Engineer: The target is a bacterial multi-ubiquitin domain-containing protein, or possibly one domain of it, and the binder is a nanobody.

Target sequence: MPDATHYPSPSEAPAGQDENPTVRHTVEIRVNKKPVDIKGPRVTGLEIKQAAIAQGVQIELDFVLSEELPSGESKVIGDADVVTVTKHSTFTAVADDDNS

Starting nanobody: QVQLQESGGGLVQAGGSLRLSCAASGTISPIDILGWYRQAPGKEREFVAAIIVNDYTVYADSVKGRFTISRDNAKNTVYLQMNSLKPEDTAVYYCAVIQPGRYRGRNRIYWGQGTQVTVSS

Where is the site?

Analyst: It centres on the target's helix from L46 to Q55 and the following loop through D62, flanked by R24 and the strand from D37 to K39. Numbering is sequential along each chain, not an antibody scheme. All structures and binding outcomes here are computed estimates, with nothing measured.

Engineer: Take I33L, Y56F, P100V and G101I. Binder I33 rests on target Q50, I53 and A54, and Y56 hydrogen-bonds to target R24 and touches E47. Binder P100 lies against target L61, whose backbone bonds to G101. Are these replacements likely to reinforce the interaction?

Analyst: No, they likely undermine it severely. The mutant has no reliably modelled pose, so contacts cannot identify a culprit. The starting design remains the parent, the best so far, on which each mutant is built.

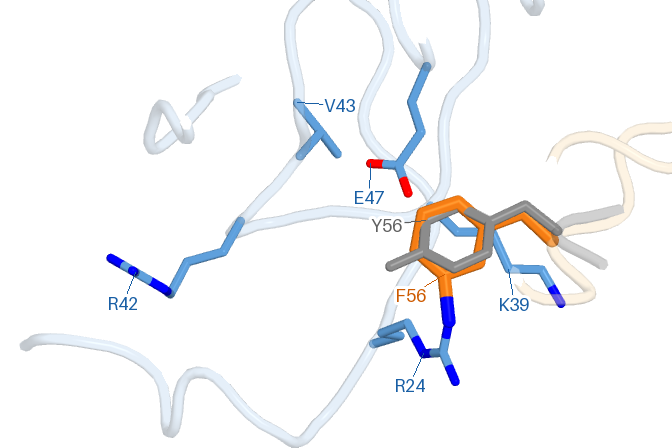
Y56F near target R24, K39 and E47, with the old side chain gray, the new one orange and target residues blue. Only one of the repeated predictions is pictured each time, with dashes for its possible hydrogen bonds; the description keeps to bonds found in a majority of the models.

Engineer: Binder N54 hydrogen-bonds to target E47, T57 grazes target K39, and P100 and G101 meet target L61. Is N54S with T57I, P100K and G101Y an upgrade or a downgrade?

Analyst: A large predicted downgrade, again without a dependable pose. Both mutants so far replace the proline and glycine in CDR3, which may disturb that loop's shape, but neither isolates the cause.

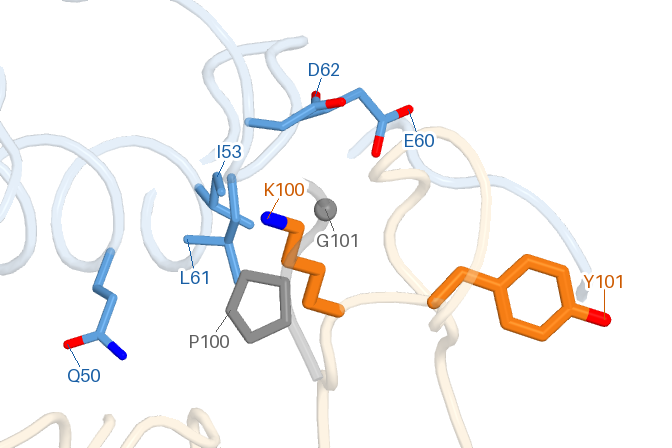
P100K and G101Y near target I53, E60 and L61.

Engineer: Binder I31 touches target L61 and bonds through its backbone to Q50. In CDR3, G101 bonds to target L61, R102 pairs with target D79, and G105 brushes target E60. Could I31Y, G101L, R102D and G105S weaken the interaction?

Analyst: Yes, they likely weaken it. Y31 keeps the backbone bond but leaves target L61, L101 and D102 find no lasting partners, and S105 stays peripheral. Losing the loop contacts and the salt bridge plausibly explains the decline.

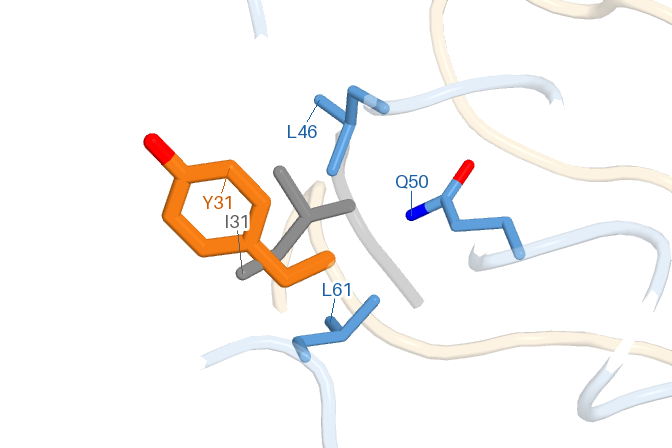
I31Y beside target L46, Q50 and L61.

Engineer: Binder V53 sits against target L46, E47 and Q50, and, like I31, bonds to Q50 through its backbone. Do I31L and V53S leave binding unchanged?

Analyst: No, predicted binding goes up, and this becomes the parent. L31 still touches target L61, though its backbone bond is gone, while S53 hydrogen-bonds to target Q50. A small hydroxyl may suit that glutamine's amide better than valine does, but either replacement could be responsible.

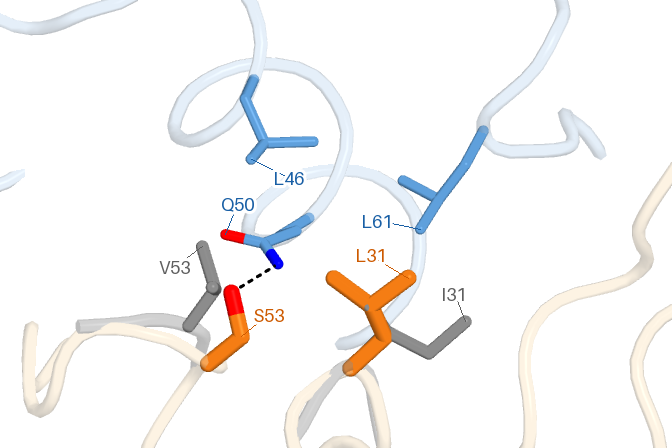
V53S and I31L near target L46, Q50 and L61, with the old binder laid onto the new pose.

Engineer: In this parent, I52 contacts target Q50 and T57 hydrogen-bonds to target K39. Do I52Y and T57S make a better binder?

Analyst: No, a far worse one by prediction, with no trustworthy pose. Tyrosine may be too bulky against the helix, although the serine's effect cannot be separated out.

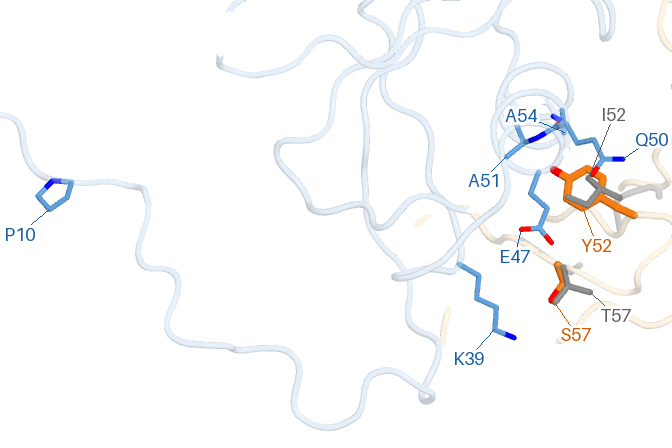
I52Y and T57S near target K39, E47, Q50 and A51.

Engineer: Binder Y56 bonds to the backbone of target K39 and lies against K39, V43 and E47. Binder N107 bonds to the backbone of target I59. What happens with Y56D and N107R?

Analyst: Computed binding increases, and both carry forward. D56 forms a salt bridge with target R24, despite the like charge of target E47 nearby. R107 bonds to the target backbone at V57 and I59, and engages E60 through packing, a backbone hydrogen bond and a salt bridge. Complementary charges at both ends of the site probably help.

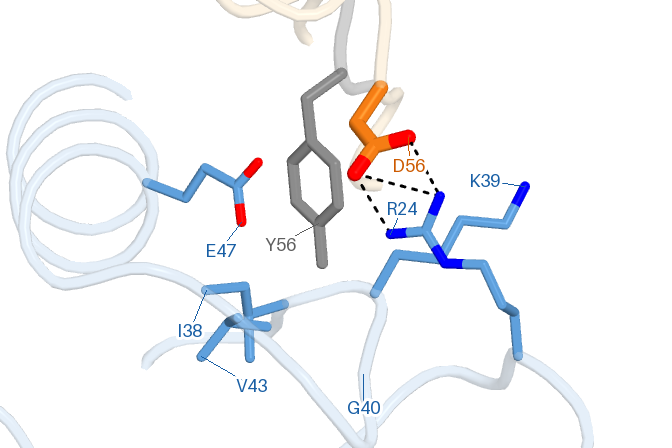
Y56D among target R24, K39, V43 and E47.

Engineer: Consider S53A, T57D, I98P and R107A. Besides R107's loop contacts, S53 bonds to target Q50, T57 skims target K39, and I98 skims target I53 and A54. Is the interaction likely to be reinforced?

Analyst: No, likely undermined. The pose shifts, A53 holds target Q50 by its backbone only, and A107 scarcely reaches target E60. D57 gains a salt bridge to target K39, apparently too little to offset losses that include the arginine's network. P98 remains marginal.

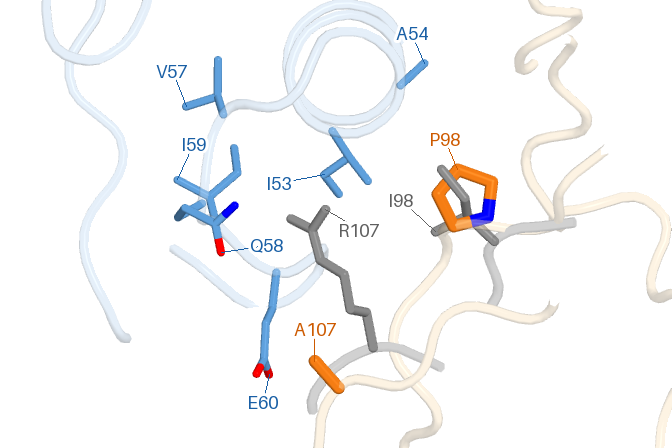
R107A and I98P near target I53, V57, I59 and E60.

Engineer: Binder P100 rests on target I53 and L61, while Y103 just reaches target D62. Is P100L with Y103R an upgrade or a downgrade?

Analyst: A predicted downgrade. Both new residues keep the old contacts, but binder G101 loses its bonds to target E60 and L61, and binder L31 leaves L61. Other contacts appear on the helix, so the cause is unclear.

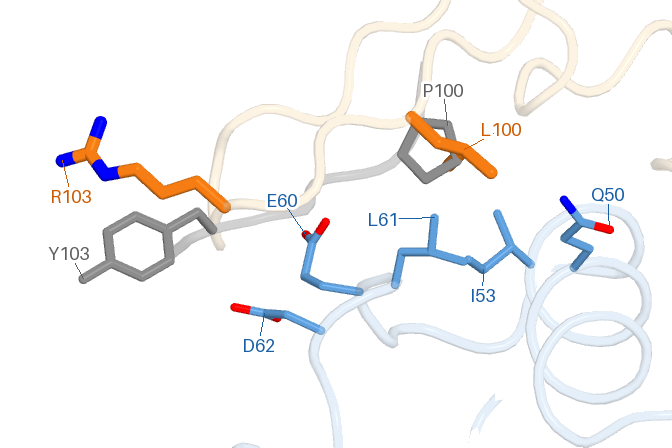
P100L and Y103R near target I53, L61 and D62.

Engineer: Binder L31 touches target L46 and L61, and R102 also leans on that L61. Could L31V and R102L weaken the interaction?

Analyst: Yes, they likely do. V31 reaches only target L61, and L102 merely brushes target L61 and D62. The shorter side chains probably cover this hydrophobic patch less fully.

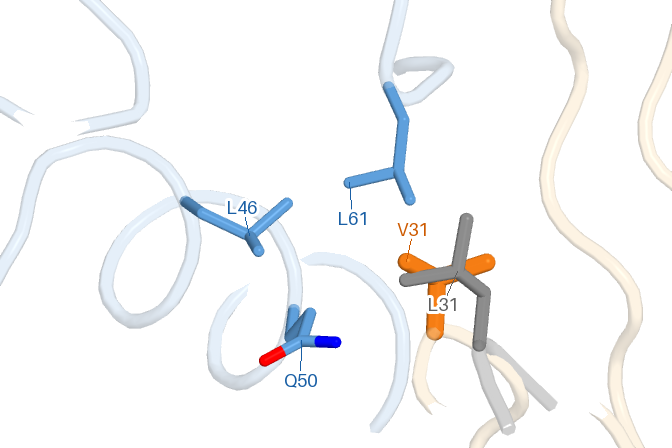
L31V beside target L46, Q50 and L61.

Engineer: Binder G101 bonds through its backbone to target E60 and L61, next to R102's contact with L61. Do G101Y and R102E leave binding unchanged?

Analyst: No, modelled binding falls sharply. Y101 lies against target L61 without those bonds, and E102 has no stable contact. Glycine may permit a backbone shape that tyrosine resists, and glutamate may be unwelcome near this acidic loop.

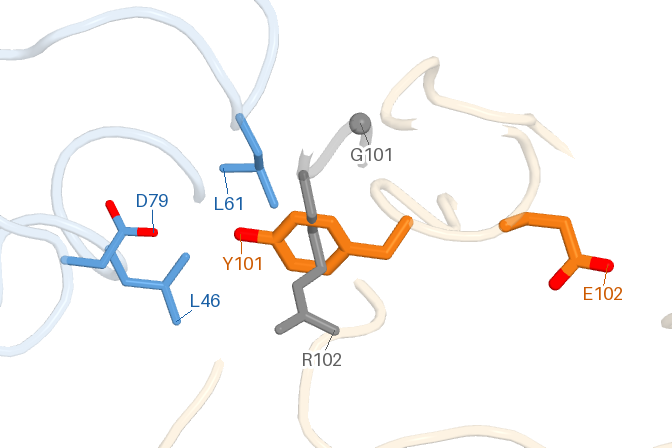
G101Y and R102E near target L46, L61 and D79, with the old binder laid onto the new pose.

Engineer: Binder G105 grazes target E60, while R107 grips E60 and the neighbouring backbone. Do G105R and R107Y make a better binder?

Analyst: No, it is expected to be worse. R105 finds no steady partner, and Y107 touches target E60 without the salt bridge or hydrogen bonds. An arginine elsewhere in CDR3 apparently cannot stand in for one at 107.

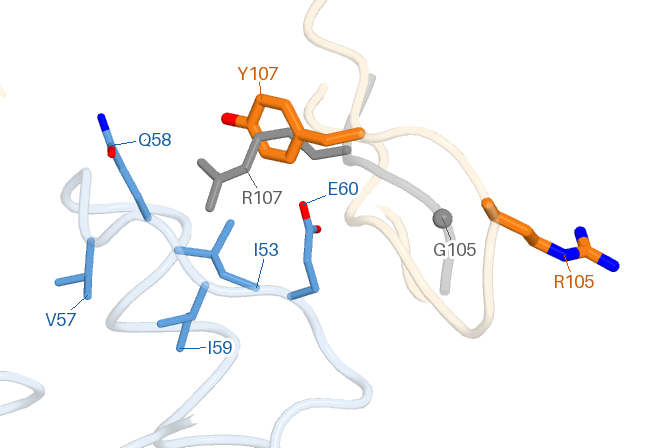
R107Y and G105R near target V57, I59 and E60.

Engineer: Binder V58 only skirts target D37, I38, K39, A51 and Q55, and P100 sits on target I53 and L61. What happens with V58L and P100L?

Analyst: Predicted binding increases, giving a new parent. L58 settles against target I38 and A51, L100 touches target L61, and R107 adds a bond to target Q58, although G101 loses its bonds. Since P100L also appears in a losing mutant, the likelier contributor is L58, whose extra length seems to fill space between strand and helix.

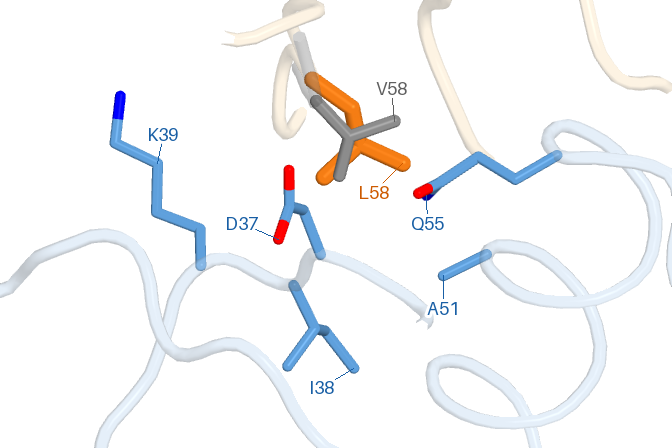
V58L among target I38, K39, A51 and Q55.

Engineer: Binder L31 now touches target L46 and bonds through its backbone to Q50, while G105 brushes target E60, L61 and D62. Are L31Y and G105A likely to reinforce the interaction?

Analyst: No, they likely undermine it. Y31 retains the leucine's contacts and A105 stays at the fringe, so the contacts do not explain the decline.

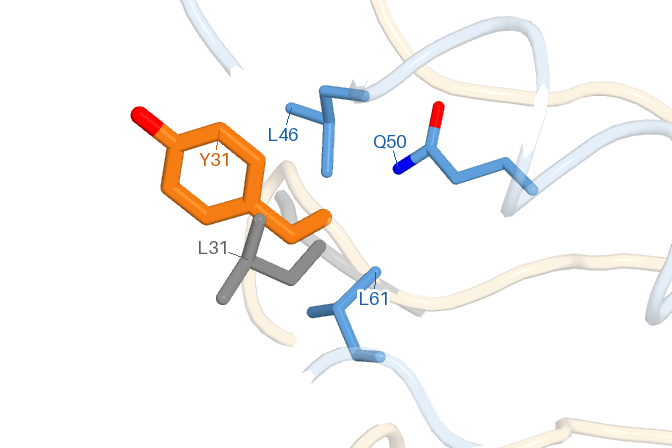
L31Y beside target L46, Q50 and L61.

Engineer: Binder S29, P30 and D55 have no lasting target contact, and T57 grazes target K39. Is S29G with P30S, D55G and T57P an upgrade or a downgrade?

Analyst: A predicted upgrade, and all are kept. Positions 29, 30 and 55 stay out of contact, but P57 and D56 now press against target K39, and D56 no longer sits close to target E47. Glycine and proline may reshape CDR2 and ease that repulsion, though no replacement is isolated.

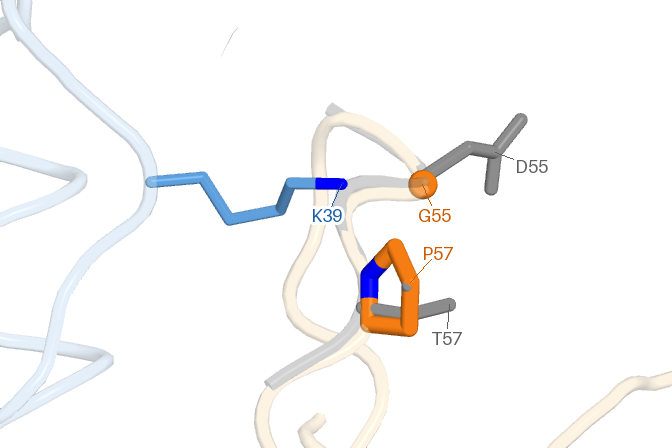
T57P and D55G near target K39.

Engineer: Binder I33 spans target Q50, I53 and A54, and D56 pairs with target R24 and touches K39. R104 and G105 skim the target's loop. Could I33V, D56N, R104S and G105L weaken the interaction?

Analyst: Yes, likely by a lot. V33 keeps only target Q50, neutral N56 loses the salt bridge, and S104 and L105 hardly touch the target. Reduced helix packing and the missing charge pair are both plausible causes.

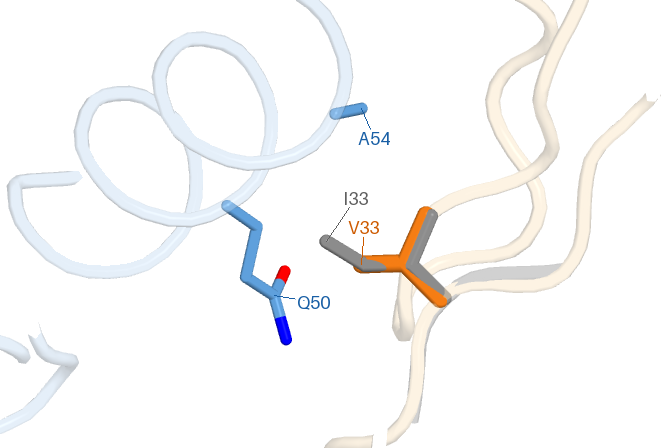
I33V near target Q50 and A54, with the old binder laid onto the new pose.

Engineer: Binder I52 lies against target E47 and Q50, and G105 skims target E60 through D62. Do I52F and G105D leave binding unchanged?

Analyst: No, computed binding drops steeply. F52 touches target Q50, A51 and A54, but binder S53 and N54 lose their hydrogen bonds to target Q50 and E47. The ring may push CDR2 out of place, which would also fit I52Y. D105, grazing target E60, could add repulsion.

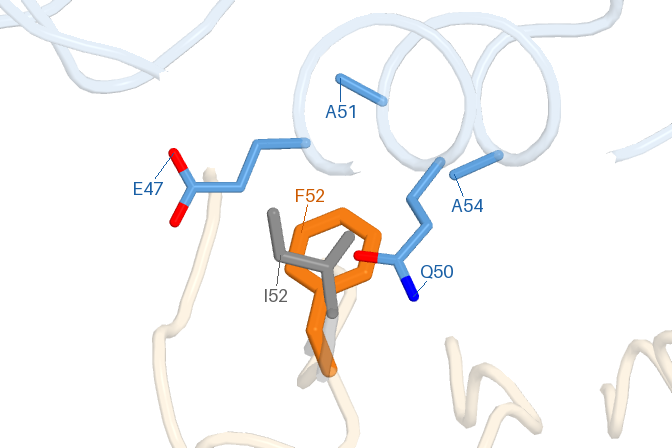
I52F against target E47, Q50, A51 and A54.

Engineer: Binder L100 covers target I53 and L61, and R104 just reaches target D62. Do L100R and R104P make a better binder?

Analyst: No, the prediction is a worse one. R100 keeps only target L61, P104 has no steady contact, and binder I33 leaves target A54. A charged side chain probably suits this hydrophobic patch poorly, and proline may also constrain CDR3.

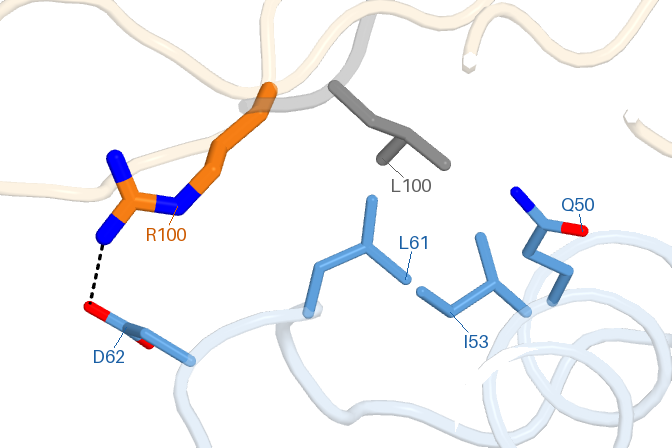
L100R near target Q50, I53 and L61.

Engineer: Which design comes out best overall?

Analyst: The one carrying S29G, P30S, I31L, V53S, D55G, Y56D, T57P, V58L, P100L and N107R. It is predicted to bind far better than the start, with a confidently modelled interface.

Its sequence: QVQLQESGGGLVQAGGSLRLSCAASGTIGSLDILGWYRQAPGKEREFVAAIISNGDPLYADSVKGRFTISRDNAKNTVYLQMNSLKPEDTAVYYCAVIQLGRYRGRRRIYWGQGTQVTVSS

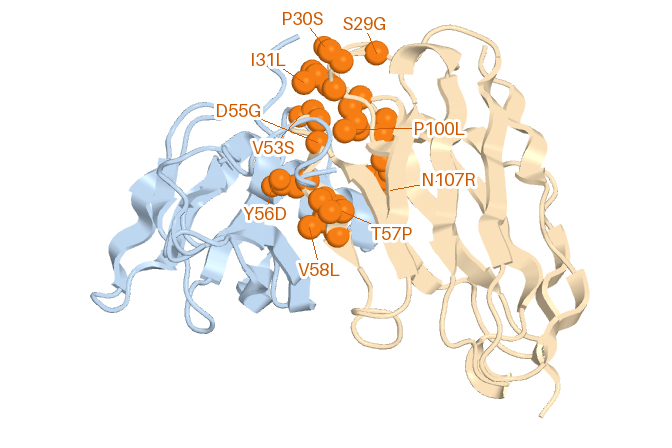
The whole final complex, with the target pale blue, the binder pale orange and side chains that differ from the start as orange spheres.

Engineer: What does this target want from a binder?

Analyst: The predictions favor a hydrophobic centre with matched charges on either side. Binder I33, F47, I52 and I98 cover the target's helix, L58 reaches target I38 and A51, and L100 covers target I53 and L61. Small polar S53 and N54 bond to target Q50 and E47, while binder Y37 bonds to the backbone of target A54. At the edges, the preference is for aspartate at binder 56 facing target R24, and arginine at 107 holding target E60 and the nearby backbone.

Because replacements come in groups, the cautions are inferences. The predictions disfavor aromatic rings at binder 31 and 52, shorter side chains at 31 and 33, positive charge at 100, bulk at glycines 101 and 105, and giving up either salt bridge.